Edits to a minibinder against a DUF1997 domain-containing protein

The target was a DUF1997 domain-containing protein from Pseudomonadota.

Target sequence: MSDFPHKQFNGKLYKFEHLAPMRMKVPLNALGTNIIDMHVTFGCHCFTEQFDDTRHRTQHRYSYQGELRAFNVLRYECSLQLPTVMQSMLKGVIYNAEESYTYAAHVTLPLLQGSPIYSVFFGLEKDRVAKVPAVRMFVKSAYLKPLVAKTNAQSWRFVSLAGQIAGVFPPKEKKPRPTKKKKKAP

Starting binder sequence: ETRAQRVLKALADNAAGMSNEEFEAILRAVSPKPLTPRRRRQIRRALKRYRPVKAEVERLGGGASPALRRRHERAQLALGRLLVHIYQ

Modelled complex:
Amino acid sequence: MSDFPHKQFNGKLYKFEHLAPMRMKVPLNALGTNIIDMHVTFGCHCFTEQFDDTRHRTQHRYSYQGELRAFNVLRYECSLQLPTVMQSMLKGVIYNAEESYTYAAHVTLPLLQGSPIYSVFFGLEKDRVAKVPAVRMFVKSAYLKPLVAKTNAQSWRFVSLAGQIAGVFPPKEKKPRPTKKKKKAP
Amino acid sequence: ETRAQRVLKALADNAAGMSNEEFEAILRAVSPKPLTPRRRRQIRRALKRYRPVKAEVERLGGGASPALRRRHERAQLALGRLLVHIYQ
Repeated sequence: MSDFPHKQFNGKLYKFEHLAPMRMKVPLNALGTNIIDMHVTFGCHCFTEQFDDTRHRTQHRYSYQGELRAFNVLRYECSLQLPTVMQSMLKGVIYNAEESYTYAAHVTLPLLQGSPIYSVFFGLEKDRVAKVPAVRMFVKSAYLKPLVAKTNAQSWRFVSLAGQIAGVFPPKEKKPRPTKKKKKAP
Repeated sequence: ETRAQRVLKALADNAAGMSNEEFEAILRAVSPKPLTPRRRRQIRRALKRYRPVKAEVERLGGGASPALRRRHERAQLALGRLLVHIYQ
């Protein structure tokens, strides 16, 4: 069960059970003999955008944990595929995002063909409560972001970074220090 | 209605908050077919009809007449059907 209250919008009821916390196994090697656990949770930015008085009305309001956002049907419809997207991210490359302590993955939505313009922004940290090597992922936001220019941002194979954070792989050389930033989420 | 169709309709709905260039970039990225000059013209014409009606419905809110709401629904459906047709 997700903790997100249902949203009534334009005569439709939108539910968020697909964004309930999920647990995954992350194979770190091709043979699947080195596996860590991953606990995934989702934020409401996966189906909301920044509230904008010039574009949004009362019907768009979505308040969650003291934050007021605007419900966005396109983000919602894409988010229905997020559990499937989580699986495909395990095989891919991820990048540093501009926001501190945030990574980005760019994927193709499973039910559409084309370029990987579904961008998933997330934090990743060691799960210190688990009795086995594990990580926690918080999916901060996810939305279609066209024309993502190739960047020189640092990148990793997802499993390489996850293994480092879980403490299974040794750390790489010192990386650029992230800076604390105050940014309004898109 | 398929999940792909729901996403395409939601993209059409979201078009009012996008430039033509941004909207077309998303369509080009997710389309199995090239976005030909003829299809680009069809899309831009549909957007030109849709955006003003959507803006007026949003401005009037509860005060929008039933006739205006029907025009909005019709324009929205026309754009949505065009996108679904392009993705066949």

Each effect reported here came from assessing a predicted interface, so structures and outcomes alike were computed rather than measured.

The first candidate combined I26L and E58R, which were predicted to worsen binding greatly. In the starting design, Ile26 on the binder's second helix rested against target Ile117 and Pro146, while Glu58 on the third helix only grazed target Arg55, Arg57 and His60. The edited binder could not be placed reliably on the target. Leucine branches differently from isoleucine, and arginine would bring positive charge toward a basic patch, so either edit may have contributed.

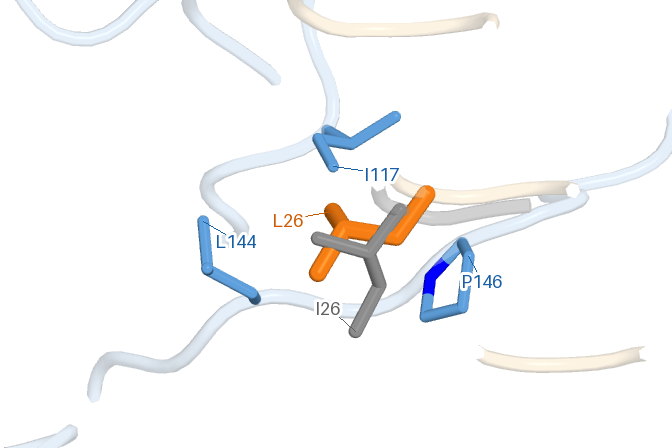
I26L laid onto the earlier design's pose, with the old side chain in gray, the new one in orange and target Ile117, Leu144 and Pro146 in blue. Here and below, any dashes link polar atoms that lie close in one sampled model; the text goes by what most predictions agree on, which may be fewer bonds.

With H72K, the binder appeared in the prediction to hold the target more tightly. Position 72 lay on the binder's fourth helix, and neither histidine nor lysine made a lasting contact with the target, so the contacts did not explain the gain. The edit was carried forward, and this candidate became the incumbent, the best design so far.

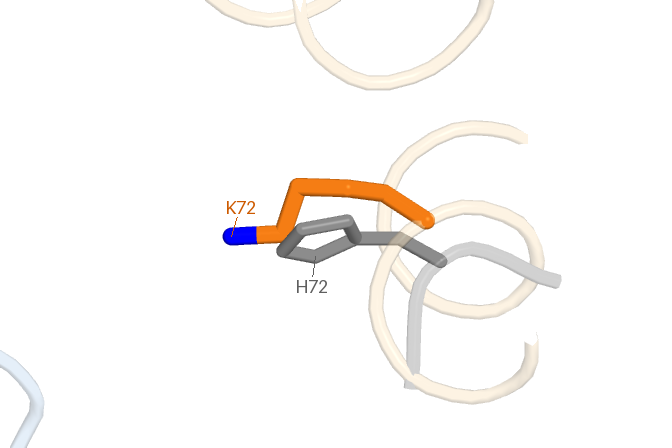
H72K, with no target residue close enough to be drawn.

Against the target, the candidate bearing V30Q and P32I was predicted to perform far worse than the incumbent. Both edits fell in a binder loop, where Val30 had touched target Leu112 and shared a backbone hydrogen bond with Gly114, and Pro32 had lain against target Gln113. No dependable bound arrangement emerged. A polar glutamine may have suited the leucine poorly, or losing proline may have loosened the loop.

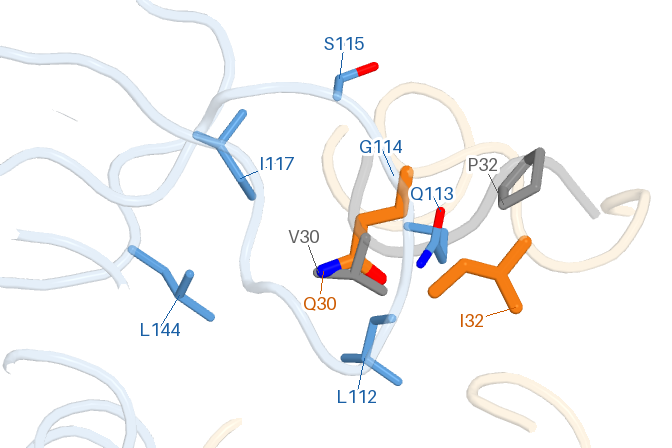
V30Q and P32I laid onto the earlier design's pose, near target Leu112, Gln113, Gly114 and Ser115.

Our model estimated that R6Y sharply diminished binding. Arg6, on the binder's first helix, had lain against target Glu77 and formed a salt bridge with it, whereas the tyrosine candidate had no well-defined position on the target. Tyrosine carries no positive charge, and loss of the ion pair was a plausible cause.

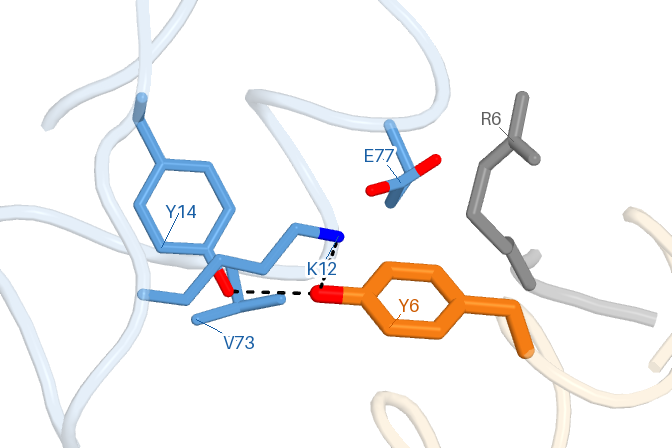
R6Y with target Lys12, Tyr14, Val73 and Glu77.

Next came N14F, which was computed to worsen binding severely. Asn14 of the binder's first helix had hydrogen-bonded to target Asn72 while leaning on Leu74. With phenylalanine, the complex became uncertain. Although an aromatic ring can pack against leucine, it cannot replace the amide's hydrogen bond, which suggested that this site needed a polar partner for Asn72.

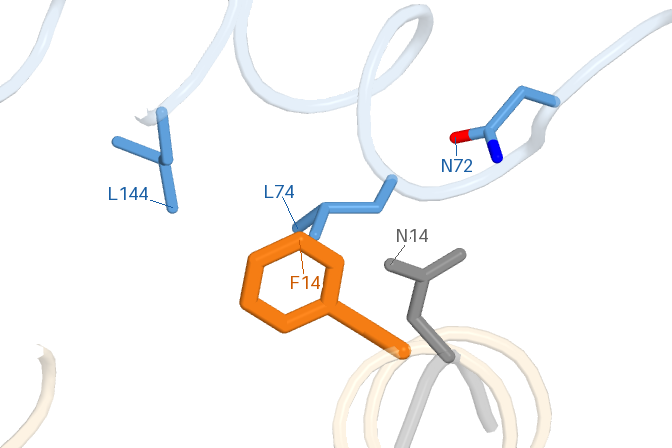
N14F laid onto the earlier design's pose, beside target Asn72, Leu74 and Leu144.

With R6D and L11F, the modelled binder appeared to bind far less tightly. On its first helix, Arg6 had paired with target Glu77 and Leu11 had met target Leu74; the replacements could not be located with confidence. Aspartate would be expected to repel Glu77, consistent with a need for positive charge at position 6. The larger phenylalanine might also have crowded Leu74, and the two effects were not separated.

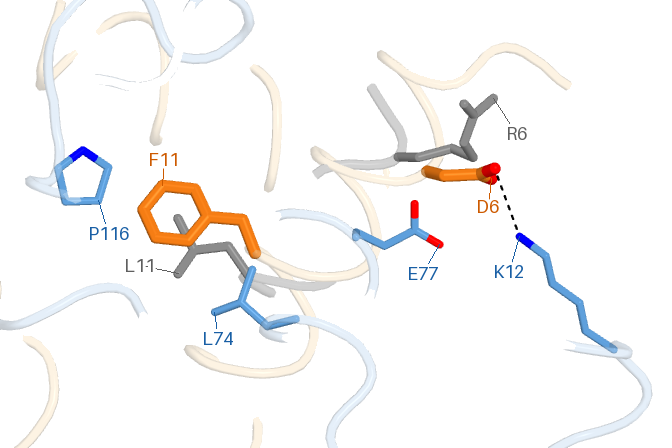
R6D and L11F with target Lys12, Leu74, Glu77 and Pro116.

The A10R candidate performed far worse than the incumbent in the prediction. Binder Ala10, also on the first helix, had tucked its methyl group against target Val73 and Leu74, and no reliable complex was obtained with arginine. A long, charged side chain probably did not fit this close hydrophobic contact.

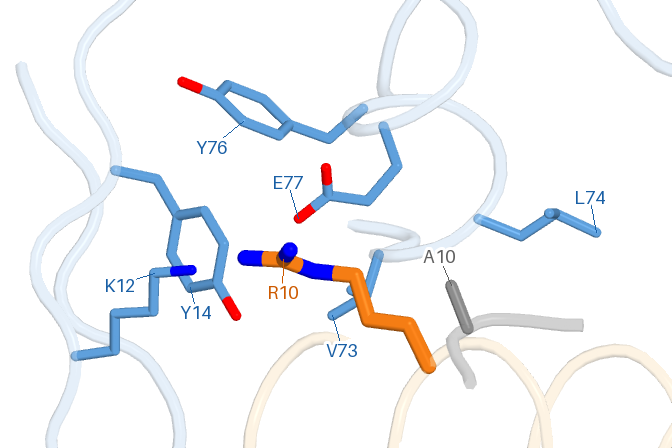
A10R laid onto the earlier design's pose, near target Val73, Leu74, Tyr76 and Glu77.

Our model estimated that R3H and A29W together greatly diminished binding. Arg3 on the binder's first helix had touched target Leu111, while Ala29 on the second had contacted target Ile117 and made a backbone hydrogen bond with Ser115. The candidate's placement was unresolved. Histidine lacks arginine's long aliphatic stem, and tryptophan adds considerable bulk, but neither edit could be blamed alone.

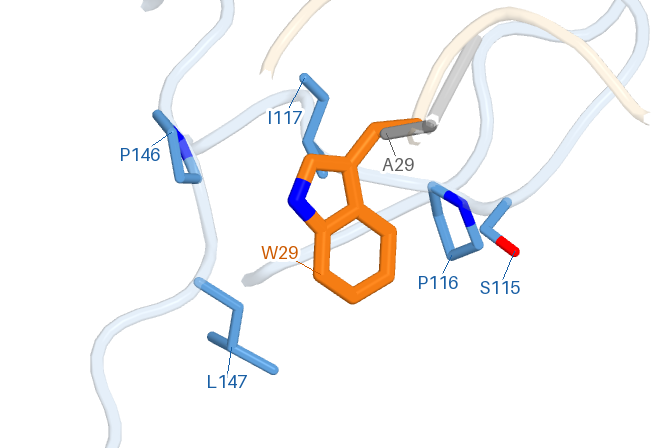
A29W with target Ser115, Pro116, Ile117, Pro146 and Leu147.

Another candidate carried only A29H, which was predicted to worsen binding. Binder His29 kept the backbone hydrogen bond to target Ser115 and the contact with Ile117, and it added packing against Ser115. The contacts therefore did not explain the decline, although both candidates edited here were compatible with a preference for a small residue.

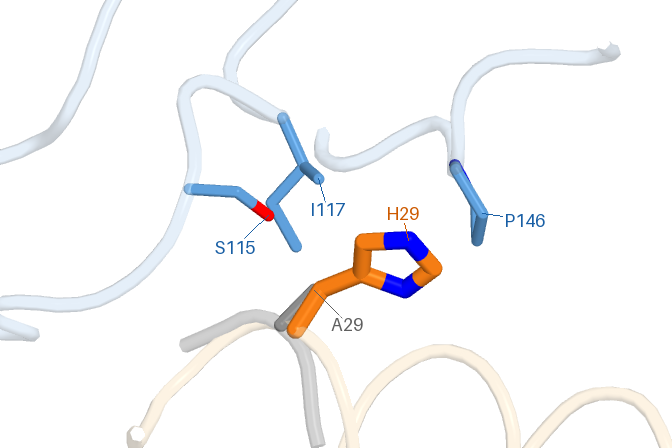
A29H with target Ser115, Ile117 and Pro146.

With E22F, the binder was expected to hold the target much less tightly. Glu22 on its second helix had merely brushed target Pro146, yet the phenylalanine candidate yielded no trustworthy bound structure. So faint a contact did not account for so large a loss.

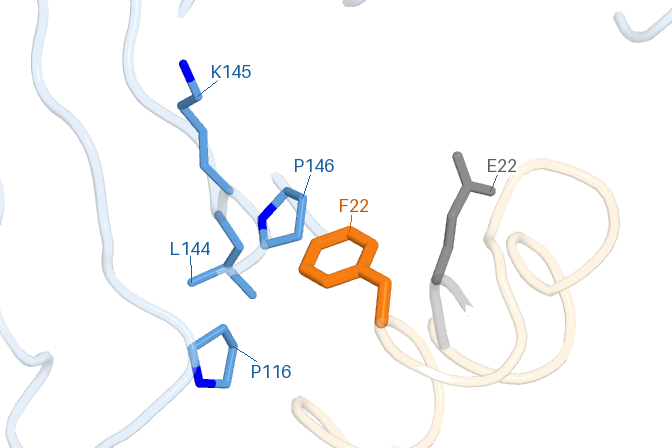
E22F with target Pro116, Leu144, Lys145 and Pro146.

Against the target, the candidate with A4E and V7F was computed to perform far worse than the incumbent. On the binder's first helix, Ala4 had lightly touched target Leu111 and Leu112, and Val7 had sat against target Glu77. The new contacts could not be established. A charge beside two leucines could have been unfavorable, as could a large ring in the space of a valine.

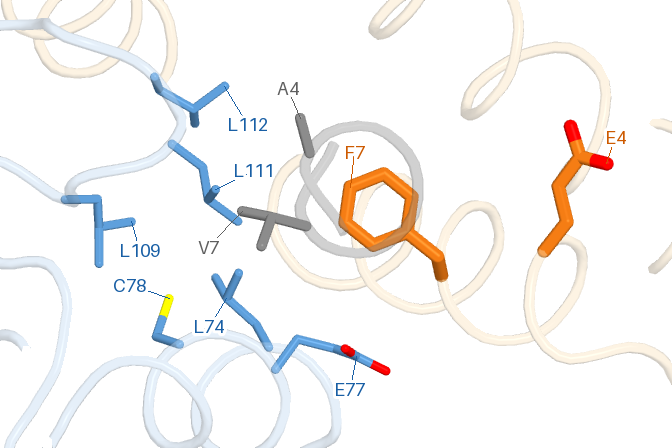
A4E and V7F laid onto the earlier design's pose, near target Leu74, Glu77, Leu111 and Leu112.

Our model estimated that N14E and A25R together strongly boosted binding. Binder Glu14 preserved the hydrogen bond to target Asn72 and the packing against Leu74, as a carboxylate on a short aliphatic stem can. On the binder's second helix, Ala25 had contacted target Pro146 and Leu147, whereas Arg25 had no persistent partner.

The binder also shifted on the target. Its Ile26 left target Pro146, its Ala29 lost the backbone bond to Ser115, and its Val30 left Leu112. The fourth helix engaged instead, with binder Val84 and Tyr87 settling against target Pro116 and Tyr87 forming a backbone hydrogen bond with Ile117. Arginine may have displaced the second helix in favor of this arrangement, but neither edit was tested alone. Both joined H72K in the new incumbent.

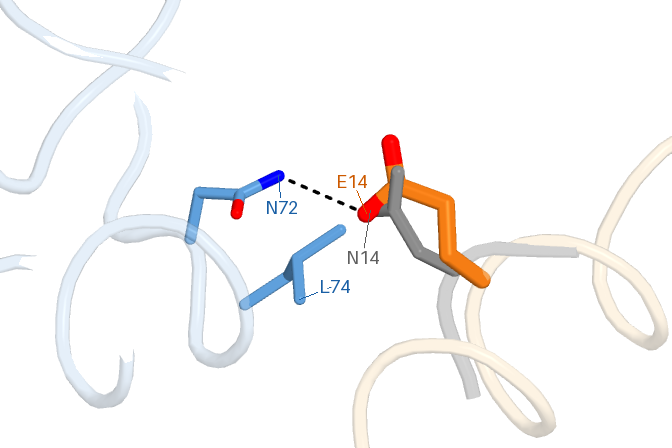
N14E with target Asn72 and Leu74.

The following edit was E14A, which was predicted to worsen binding greatly. Alanine removed the part of binder Glu14 that had bonded to target Asn72 and shortened its reach toward Leu74, and the binding mode became indeterminate. Since a small and a large nonpolar residue had both fared badly here, the missing hydrogen bond was a likelier cause than size alone.

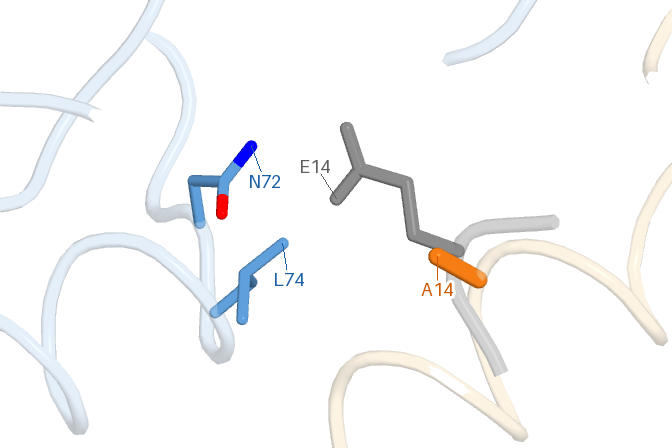
E14A with target Asn72 and Leu74.

With A10L and E14Y, the binder appeared in the model to bind far less tightly. Its Ala10 had nestled against target Val73 and Leu74, and its Glu14 had bonded to Asn72; afterward no convincing placement was found. Leucine, though hydrophobic, may have been too large at position 10, as suspected for arginine. Tyrosine can form hydrogen bonds, but its hydroxyl may have been held too far out for Asn72. Either edit could have sufficed.

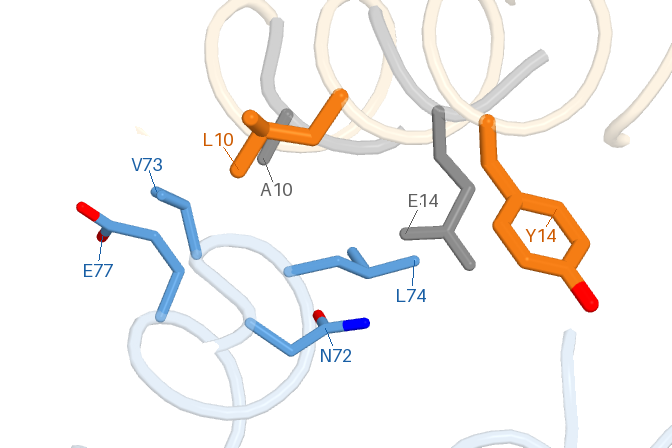
A10L and E14Y with target Asn72, Val73, Leu74 and Glu77.

The P34N candidate was predicted to perform about on par with the incumbent. Neither proline nor asparagine at this binder loop position engaged the target consistently, which fitted the neutral result. The edit was not retained.

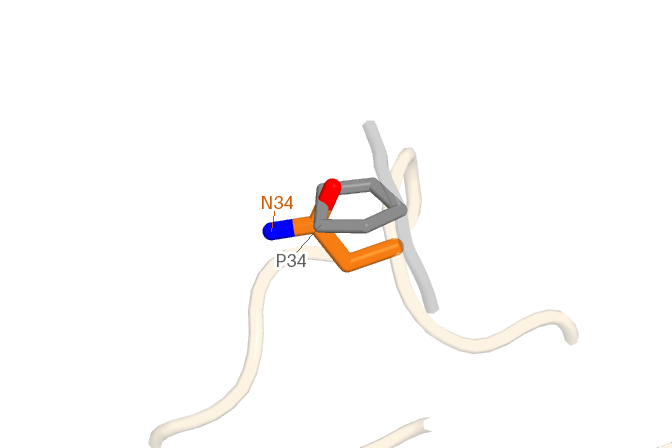
P34N, with no target residue near enough to be shown.

Our model estimated that L11V with Y87F severely diminished binding. Binder Leu11 had contacted target Leu74, while binder Tyr87 had lain against target Pro116, Leu144, Lys145 and Pro146, its backbone bonded to Ile117. The candidate had no settled position. Valine is shorter than leucine and less favorable in a helix, and phenylalanine keeps the ring but lacks the hydroxyl. Which change mattered remained unknown.

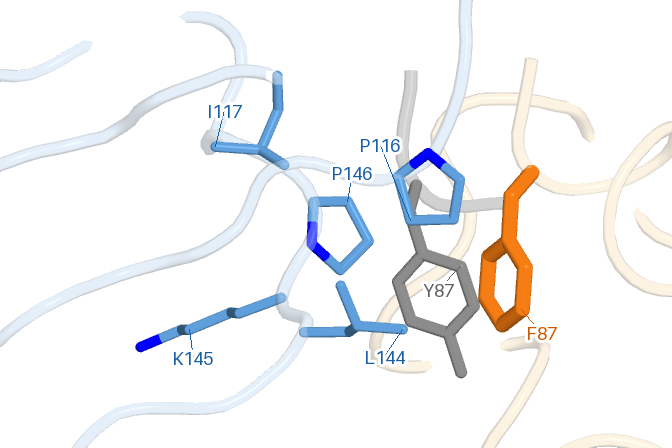
Y87F with target Pro116, Ile117, Leu144, Lys145 and Pro146.

A further candidate carried A15Y, which was predicted to improve binding. Position 15 followed Glu14 on the binder's first helix, but neither alanine nor tyrosine held a stable contact with the target, leaving the gain unexplained. The edit was kept.

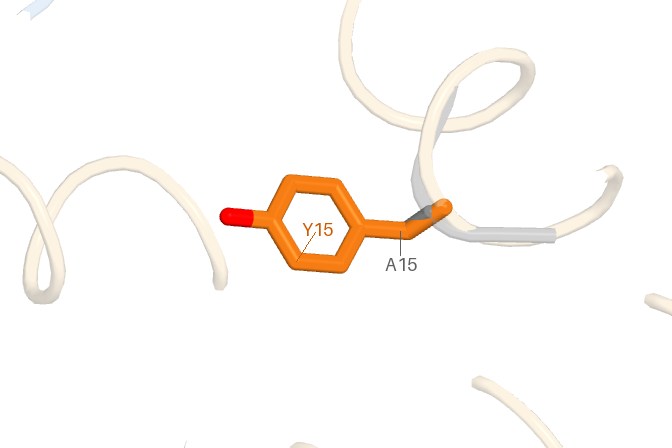
A15Y, with no target residue close enough to be drawn.

This candidate was the best overall. It carried N14E, A15Y, A25R and H72K, had a confidently modelled interface, and was predicted to bind far better than the starting design.

Final binder sequence: ETRAQRVLKALADEYAGMSNEEFERILRAVSPKPLTPRRRRQIRRALKRYRPVKAEVERLGGGASPALRRRKERAQLALGRLLVHIYQ

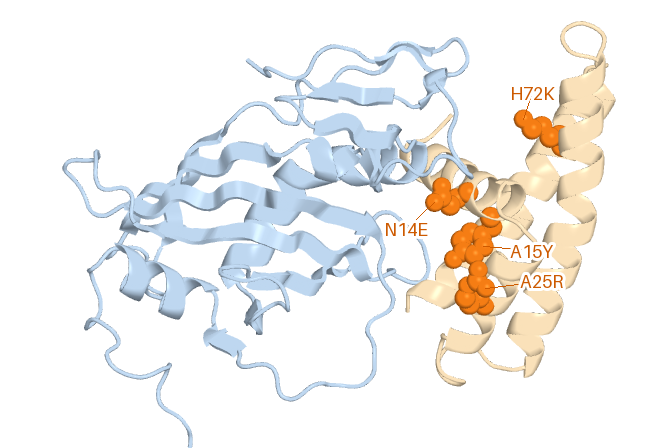
The whole final complex, with the target in pale blue, the binder in pale orange and side chains that differ from the start as orange spheres.

Taken together, the predictions favored a binder that engaged this target through its first and fourth helices. On the first, they favored positively charged Arg6 opposite target Glu77, small Ala10 against target Val73 and Leu74, and glutamate or asparagine at position 14 to bond with target Asn72. Arg6 and Glu14 were accommodated despite nearby like charges, target Lys12 and Glu49 respectively. Binder Arg3, Ala4, Val7 and Leu8 covered target Leu111 and Leu112, and binder Leu11 added aliphatic packing against Leu74. On the fourth helix, hydrophobic Val84 and Ile86 met target Pro116 and Pro146, and aromatic Tyr87 contacted both prolines while its backbone bonded to Ile117. The binder's terminal Gln88 bonded to the backbone of target Gly114.

The predictions disfavored removing the positive charge at binder position 6, enlarging position 10, or making position 14 nonpolar. Before the binder shifted, they also disfavored bulk at position 29 and phenylalanine at position 22. Edits at positions 3, 4, 7, 11, 26, 30, 32, 58 and 87 lost only in pairs, which gave weaker grounds for avoiding any one of them. Lys72 and Tyr15 were favored in the binder without steady target contacts, so positions outside the interface also merited attention.